The target is a putative acylneuraminate cytidylyltransferase from Alphaproteobacteria.

Target sequence: MTAAVIVQARMGSTRLPGKILMPLGGMTALAQCLRRCAAIPGIDRVVCAIPEGEDEAPVVAEAERCGALVVRGPSADVLKRYAIAARAAGADIVMRVTSDCPLVDPALCGRLLGKLRAEGLDYCSNNLPPSWPHGLDAEVFRAAALFEAEDKATEPFDREHVTPWLRRAPHLKRGNVARQGEDLSHQCRWTLDYPEDYAFLAALFARLPEAIVSMDEVLATLAAHPELAAINAMHHGVRATPAPAK

Starting nanobody, numbered sequentially along the chain: QVQLVESGGGLVQAGGSLRLSCAVSGRTDSIYALGWFRQAPGKEREFVAGIKVLNGSTYVADSAKGRFTISRDNAKNSVYLQMDSLKPEDTALYYCAANTNLYRLRVERPESYDYWGQGTQVTVSS

Backbone model:
């Protein structure tokens, strides 16, 4: 059984163009994400799923420099791009991580994989519902379930976001790994989207060692430097929830 | 490019100890794992021990468990193999290897490694 992490990555970003190539702690945000994915217990390979087109050349070059398997596919049909990547990797199990998560936690991701295997699940996440710092989101699922979703999902939202079909299909066996104790999902923002997120992450990474540190070590660093959280506080707690129609 | 230079091999009596060293140079920031492999005459190259550079996790082959210890000097990009309670069947050419790719992450597999040293001979006498 082959388990692959597929990291979606692209040059385009409305709020922060080229964000994943910006430096965090002496390397790109993409490199931080990819090397943390490589440290996940039980993962056989890391794949970077990048849109087709020459404007993606800098992202391709950085993913190749990091040693990831690069797979190209449609820009908007991200679900199809994931299916192409899973086939190229020969994956039986796929873990989805987005490249705007430079602090993705290897141990937590390993727990998702372990739960999926131990309970015979088709899908497992850490955000159904969320309870971990925003920026640690990961999802693991059987490749067969991904291919079924790719065959059957017709809504543009499901194609763009990869897993909404998997998260609701009634025949799939699903699980979630929730944080014990305090829910940090509205209090900690470790994702890279806005310029303030970059300022926060750059300051945080300057205080972290080069070696990969655990989520608990990151939390300890933030507790020792409480001024850091203020840097992107205007974006804290925001999750994608549809606003009521007016 | 990554370069690997092993040292510390030699002749030792059964029950003795040796410490192998591997000096790693070149593009060391691209290394994700370091491993020790060995090859006796007429046999396939086999995994001995490995270490994931980024989190320090170690892996030791069953034949070496309890006897061999892999360690790394983070500051010097050097990896060591401490070999205790040596047996004649440990006699082999020992290779240091580096993994610089993210698409073959199994540390016990020789195909995961992109760069190899020239090897250092370990001979264990009865």
């Amino acid at each position: 059984m082959t388990a692959a992490v597929i990291v979606q990555a692209r040059m385009g970003s409305t709020r922060l163009p080229g964000k994943i190539l910006m430096p965090l702690g002496g390397m790109t945000a993409l490199a931080q994400c990819l090397r943390r994915c490589a440290a996940i217990p039980g993962i056989d390979r890391v794949v970077c799923a990048i849109p087709e087109g020459e404007d993606e050349a800098p992202v391709v070059a950085e993913a190749e420099r990091c040693g990831a398997l690069v797979v190209r596919g449609p820009s908007a049909d991200v679900l199809k791009r994931y299916a192409i990547a899973a086939r190229a990797a020969g994956a039986d199990i796929v873990m989805r991580v987005t490249s705007d998560c430079p602090l993705v936690d290897p141990a937590l991701c390993g727990r998702l994989l372990g739960k999926l295997r131990a309970e015979g699940l088709d899908y497992c996440s850490n955000n159904l519902p969320p309870s971990w710092p925003h920026g640690l989101d990961a999802e693991v699922f059987r490749a067969a379930a991904l291919f079924e979703a790719e065959d059957k999902a017709t809504e543009p939202f499901d194609r763009e976001h990869v897993t909404p079909w998997l998260r609701r299909a009634p025949h799939l066996k699903r699980g979630n790994v929730a944080r014990q104790g305090e829910d940090l999902s509205h209090q900690c923002r470790w994702t890279l989207d806005y310029p303030e997120d970059y300022a926060f992450l750059a300051a945080l990474f300057a205080r972290l060692p080069e070696a990969i540190v655990s989520m608990d070590e990151v939390l300890a660093t933030l507790a020792a430097h409480p001024e850091l959280a203020a840097i992107n506080a205007m974006h804290h707690g925001v999750r994608a929830t549809p606003a009521p129609a007016k | 490019q990554v370069q690997l230079v092993e040292s510390g091999g030699g002749l030792v009596q059964a029950g003795g100890s040796l410490r192998l060293s591997c000096a790693v140079s070149g593009r060391t920031d691209s290394i994700y794992a370091l491993g020790w492999f060995r090859q006796a005459p007429g046999k396939e190259r086999e995994f001995v021990a490995g270490i994931k550079v980024l989190n320090g996790s170690t892996y030791v082959a069953d034949s070496a468990k309890g006897r061999f210890t892999i360690s790394r000097d983070n500051a010097k990009n050097s990896v060591y193999l401490q070999m205790d309670s040596l047996k004649p069947e440990d006699t082999a050419l020992y290779y240091c290897a580096a993994n610089t790719n993210l698409y073959r992450l199994r540390v016990e597999r020789p195909e995961s490694y992109d760069y190899w040293g020239q090897g250092t001979q370990v001979t264990v006498s009865s």

Nothing here was measured: all structures and effects on binding are computed predictions.

## Mutant 1: R27H, N101L, L102Y

With R27H, N101L and L102Y, the mutant ranks far worse and cannot be placed reliably on the target. In the starting nanobody, Leu102 of CDR3 nestles among target Leu34, Val46, Cys66, Gly67 and Ala68, forming backbone hydrogen bonds with Val46 and Gly67. A larger, polar-tipped tyrosine may not fit there. Binder Asn101 only grazes target Gly67, and removing Arg27's positive charge near target Arg65 does not rescue the mutant.

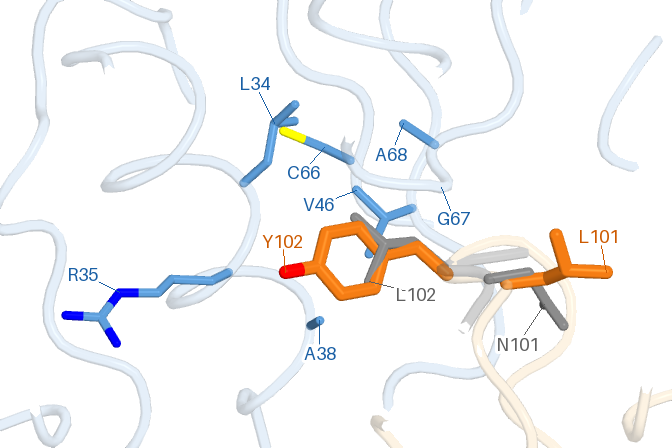
L102Y and N101L near target Leu34, Val46 and Gly67, with old side chains gray, new ones orange and target residues blue. Here and below, any dashes link polar atoms that lie close in one sampled model; the text counts only contacts that most of the models share.

## Mutant 2: L54N, L105P, R106D

L54N, L105P and R106D make the modelled interface deteriorate sharply, leaving no dependable pose. Binder Leu105 hydrogen-bonds to target Asp44 through its backbone, and proline lacks an amide hydrogen to donate. Binder Arg106 forms a salt bridge with Asp44, which aspartate would repel. In CDR2, asparagine also replaces the nonpolar Leu54 that lies against target Arg35 and Ile212. Any of these could contribute.

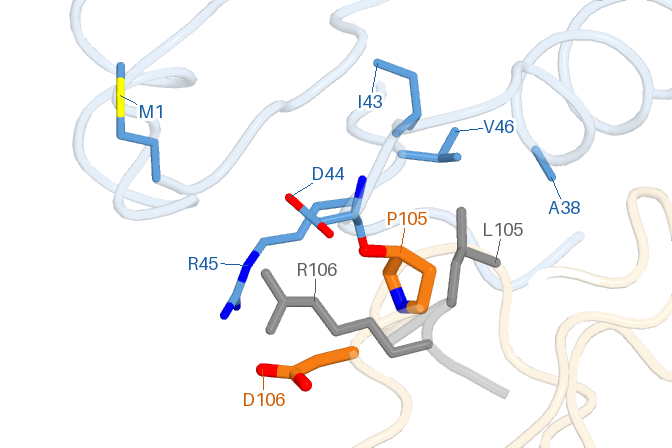
L105P and R106D near target Ala38, Asp44 and Arg45.

## Mutant 3: K52R, N101Q, R109E

The mutant carrying K52R, N101Q and R109E ranks better and becomes the parent sequence. Binder Lys52 only brushed target Ala38, whereas Arg52 hydrogen-bonds to the backbone of Ala38 and Ile43. Its longer reach and branched guanidinium group suit exposed carbonyl oxygens. Binder Gln101 still only grazes the target, and position 109 makes no lasting contact either way.

Elsewhere, binder Leu54 and Asn55 settle against target Ala39, and Tyr103 gains a backbone hydrogen bond with target Gly67, while Leu105 loses touch with target Arg45. Arg52 is a plausible source of the gain, but it is not tested alone.

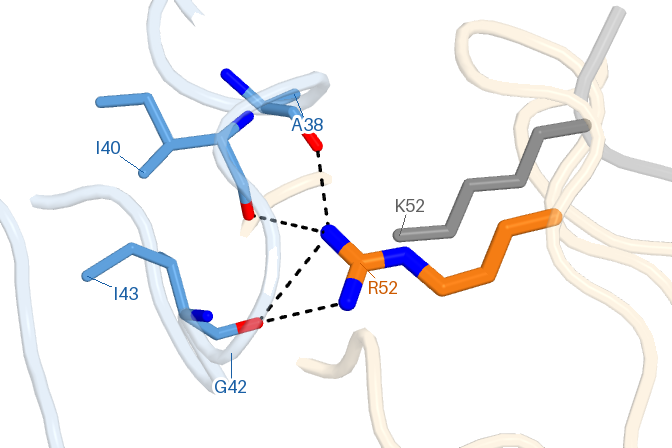
K52R beside target Ala38, Ile40, Gly42 and Ile43.

## Mutant 4: Y32F, L105R, R106S

Combining Y32F, L105R and R106S is expected to give a much weaker binder, with no well-defined pose. The parent's Arg106 pairs with target Asp44 and hydrogen-bonds to the backbone of target Met1; serine is short and uncharged. Arginine at 105 brings charge where leucine rested against target Ala38. Phe32 lacks the hydroxyl of Tyr32, a CDR1 residue that bonds to the backbone of target Cys66, though the cost of that loss is unclear.

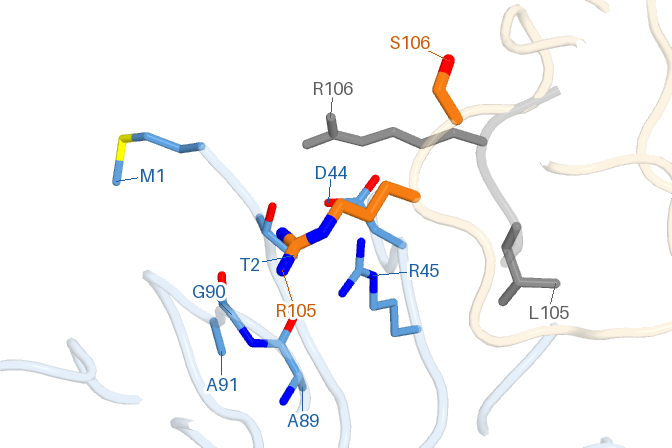
L105R and R106S, overlaid on the parent's pose, near target Met1, Asp44 and Arg45.

## Mutant 5: N55W, T100L, L102Y

After N55W, T100L and L102Y, the design ranks far worse, and its placement is uncertain. Tyrosine again replaces the closely surrounded Leu102, which strengthens the suspicion of crowding without proving it. Bulky tryptophan may also disrupt the hydrogen bond from binder Asn55 to the backbone of target Ala39. Binder Thr100 had only marginal contact with target Gly67.

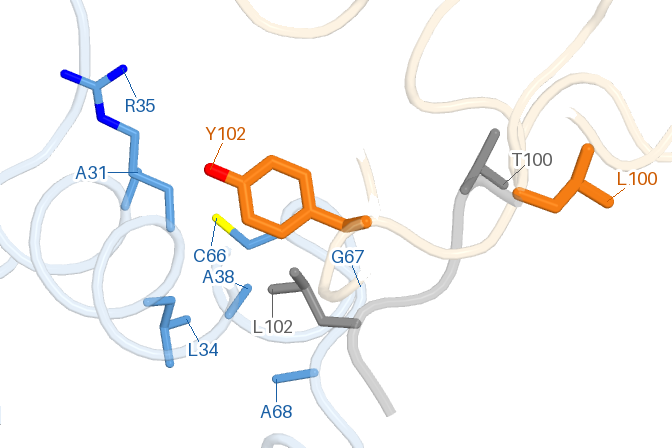
L102Y and T100L near target Leu34, Cys66 and Gly67.

## Mutant 6: Y32W, T100M, R106Y

The modelled interface deteriorates severely under Y32W, T100M and R106Y, and no reliable pose emerges. Tyrosine at 106 can hydrogen-bond but cannot supply a positive charge for target Asp44. Trp32 and Met100 also add bulk near target Cys66 and Gly67, so the cause remains ambiguous.

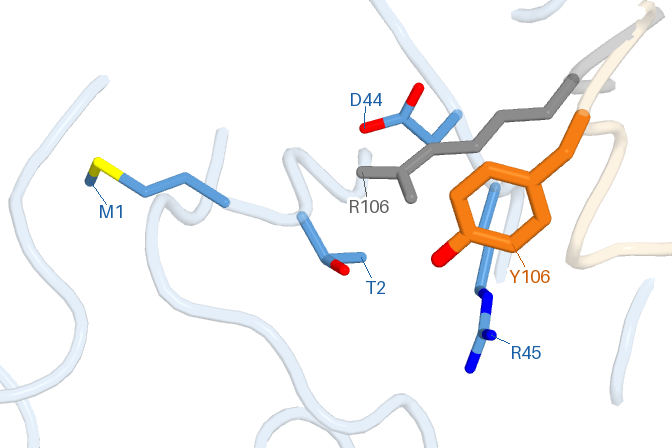
R106Y, overlaid on the parent's pose, near target Met1, Thr2 and Asp44.

## Mutant 7: Y32G, R104K, R106I

Y32G, R104K and R106I yield what is expected to be a far weaker binder, whose position is unresolved. Isoleucine cannot reproduce Arg106's salt bridge or side-chain hydrogen bonding, and glycine at 32 may loosen CDR1. R104K looks milder, preserving charge at a position that only skims target Asp44.

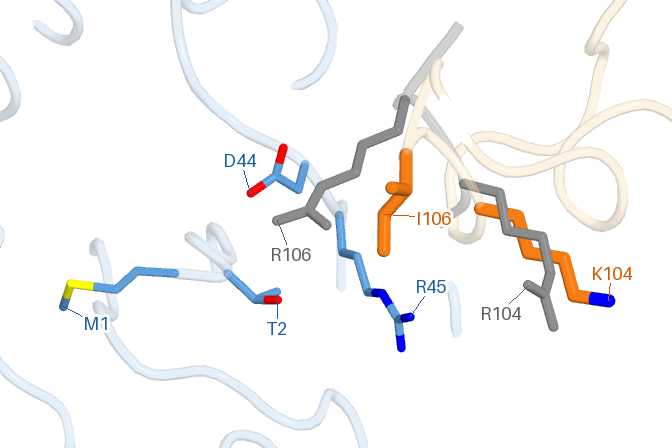
R106I and R104K near target Met1, Asp44 and Arg45.

## Mutant 8: D29F, L54N, R106S

This mutant, with D29F, L54N and R106S, ranks far worse. Binder Ser106 hardly reaches target Asp44, and both the salt bridge and the bond to target Met1 disappear. Binder Asn54 stays against target Ala39 and Ile212 but trades packing with Arg35 for a hydrogen bond to its backbone. The bonds from binder Arg52 to target Ala38 and from Tyr103 to target Gly67 also go. Binder Phe29 newly meets target Arg65, and Tyr32 meets target Ala38, but these gains apparently cannot compensate.

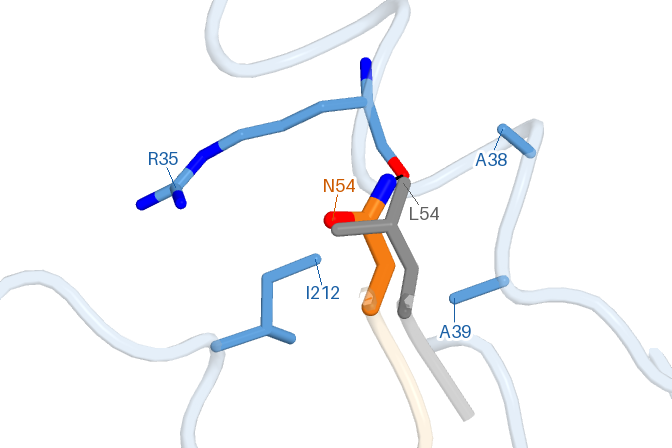
L54N beside target Arg35, Ala39 and Ile212.

## Mutant 9: L54N, R106S, E109G

With L54N, R106S and E109G, the modelled interface deteriorates greatly and no convincing pose is found. Binder Glu109 had no steady contact to lose. The substitutions shared with the previous mutant are likelier causes, as they remove nonpolar surface near target Ile212 and the charge facing Asp44.

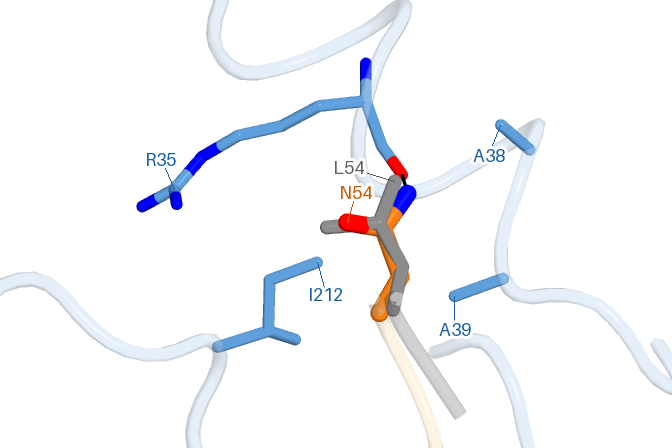
L54N near target Arg35, Ala38, Ala39 and Ile212.

## Mutant 10: L54S, N55S, L105I

A much weaker binder is expected from L54S, N55S and L105I. Binder Ser54 keeps target Ile212 but loses Arg35 and Ala39, while Ser55 loses the hydrogen bond to Ala39 and scarcely touches it. Binder Ile105 retains leucine's contacts and adds target Ile43, although Leu102 leaves target Ala68. The pattern points toward the shortened CDR2 side chains, which cover less of the target helix.

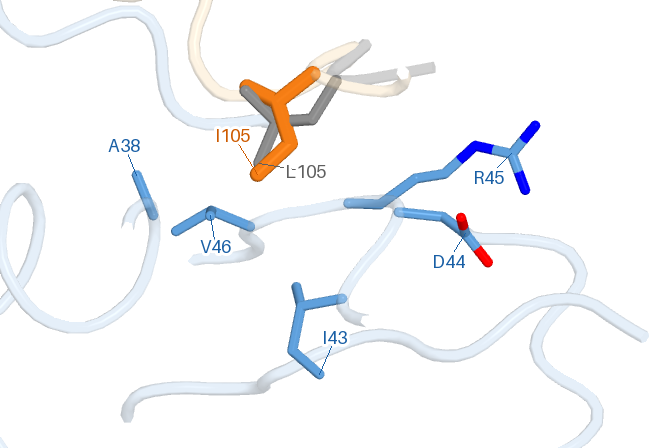
L105I beside target Ala38, Ile43 and Asp44.

## Mutant 11: N55L, Y103N, L105F

The N55L, Y103N and L105F mutant ranks far below the parent sequence and has no trustworthy pose. Leucine at 55 cannot offer a side-chain hydrogen bond to target Ala39. Asparagine at 103 removes the ring that lay against target Leu69, and phenylalanine may be too broad for Leu105's place beside target Ala38 and Asp44.

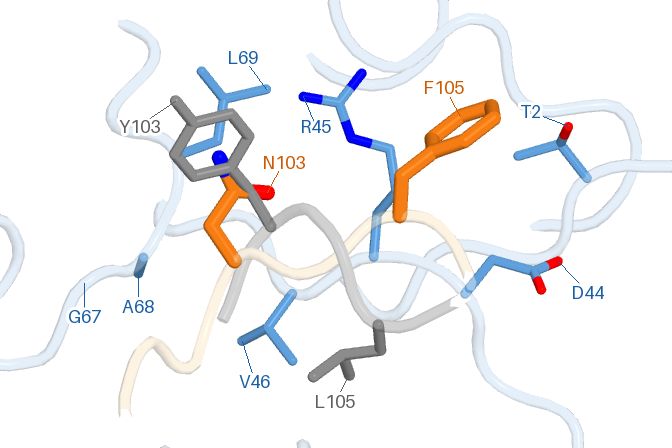
Y103N and L105F near target Asp44, Gly67 and Leu69.

## Mutant 12: Y32D, Y103F, L105F

Y32D, Y103F and L105F cause the modelled interface to deteriorate markedly, and the nanobody shifts. Binder Asp32 and Phe105 make no lasting contact. Phe103 leaves target Gly67 and Leu69 for Ala38, Asp44, Arg45 and Val46, roughly where Leu105 sat. Binder Arg52 swaps its bonds with target Ala38 and Ile43 for the backbone of Asp44. The new contacts seem a poor replacement for CDR3's original backbone pairing.

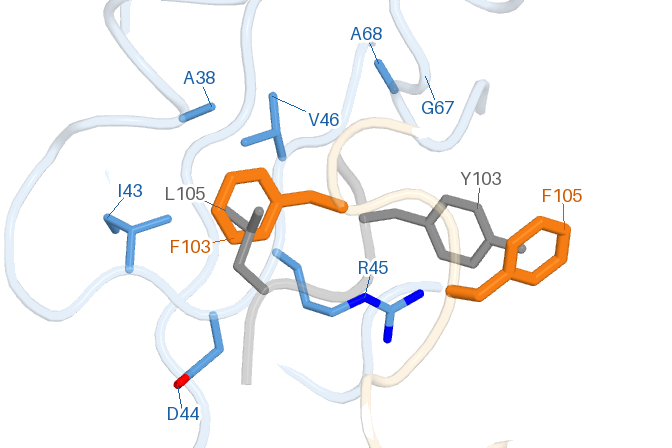
Y103F and L105F near target Ala38, Asp44 and Val46.

## Mutant 13: R52W, L54D, N55M

Introducing R52W, L54D and N55M is expected to make a far weaker binder, and the pose becomes indeterminate. Tryptophan is unlikely to reproduce Arg52's bonds to target Ala38 and Ile43. Asp54 puts charge against target Ala39 and Ile212, both nonpolar, and Met55 lacks asparagine's amide. CDR2 probably loses its polar and nonpolar fit together.

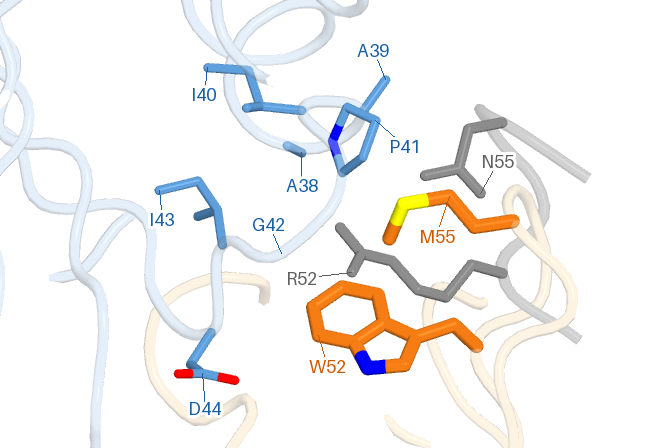
N55M and R52W near target Ala38, Ala39 and Ile43.

## Mutant 14: I31V, Y32V, N99S

With I31V, Y32V and N99S, the modelled interface improves, and this mutant becomes the parent sequence. None of the new residues contacts the target steadily. Tyr32's hydrogen bond to target Cys66 is gone, so it is evidently dispensable here. Binder Leu105 gains target Ile43, while Leu102 loses target Ala68. Smaller side chains might let the loops settle differently, but the contacts do not explain the gain.

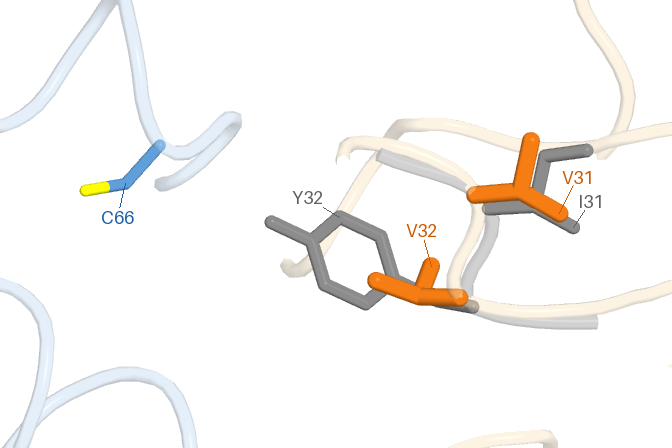
Y32V and I31V, shown with target Cys66.

## Mutant 15: N55P, Y103F, L105V

N55P, Y103F and L105V leave the design ranking far worse, without a credible pose. Proline removes Asn55's hydrogen-bond donors near target Ala39 and constrains CDR2. Valine may reach target Ala38 and Ile43 less well than Leu105 does. Phe103 keeps the ring that lay against target Ala68 and Leu69, and the effect of losing its hydroxyl cannot be separated out.

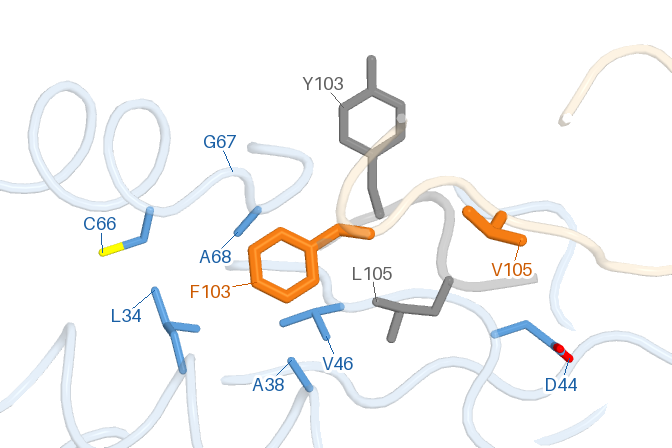
Y103F and L105V near target Ala38, Asp44 and Gly67.

## What the predictions favor

The best design is mutant 14, carrying I31V, Y32V, K52R, N99S, N101Q and R109E. It ranks far better than the starting nanobody, and its interface is predicted with confidence.

Final sequence: QVQLVESGGGLVQAGGSLRLSCAVSGRTDSVVALGWFRQAPGKEREFVAGIRVLNGSTYVADSAKGRFTISRDNAKNSVYLQMDSLKPEDTALYYCAASTQLYRLRVEEPESYDYWGQGTQVTVSS

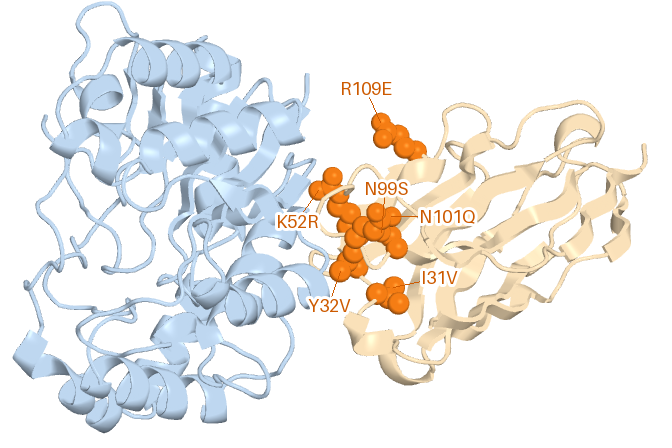
The final complex, with the target pale blue, the binder pale orange and side chains that differ from the start as orange spheres.

The predictions favor a CDR3 whose backbone pairs with target Asp44, Val46 and Gly67. Its side chains include a leucine at 102 among target Leu34, Ala38, Val46 and Cys66, a tyrosine at 103 against Ala68 and Leu69, and a leucine-sized residue at 105 against Ala38 and Ile43. Arginine at 106 complements target Asp44 and hydrogen-bonds to Met1 and Thr2.

In CDR2, they favor arginine at 52 reaching the backbone of target Ile43, leucine at 54 covering Arg35, Ala39 and Ile212, and asparagine at 55 bonding to Ala39. Binder position 32 can manage with valine. Binder Arg27 and Arg104 remain near the like charges of target Arg65 and Arg45, without evidence that changing them helps.

The changes to avoid are aromatic bulk at 102 or 105, proline at 55 or 105, small or polar replacements at 54, and loss of the positive charge at 106. Since substitutions always came in groups, these preferences are inferences from combinations.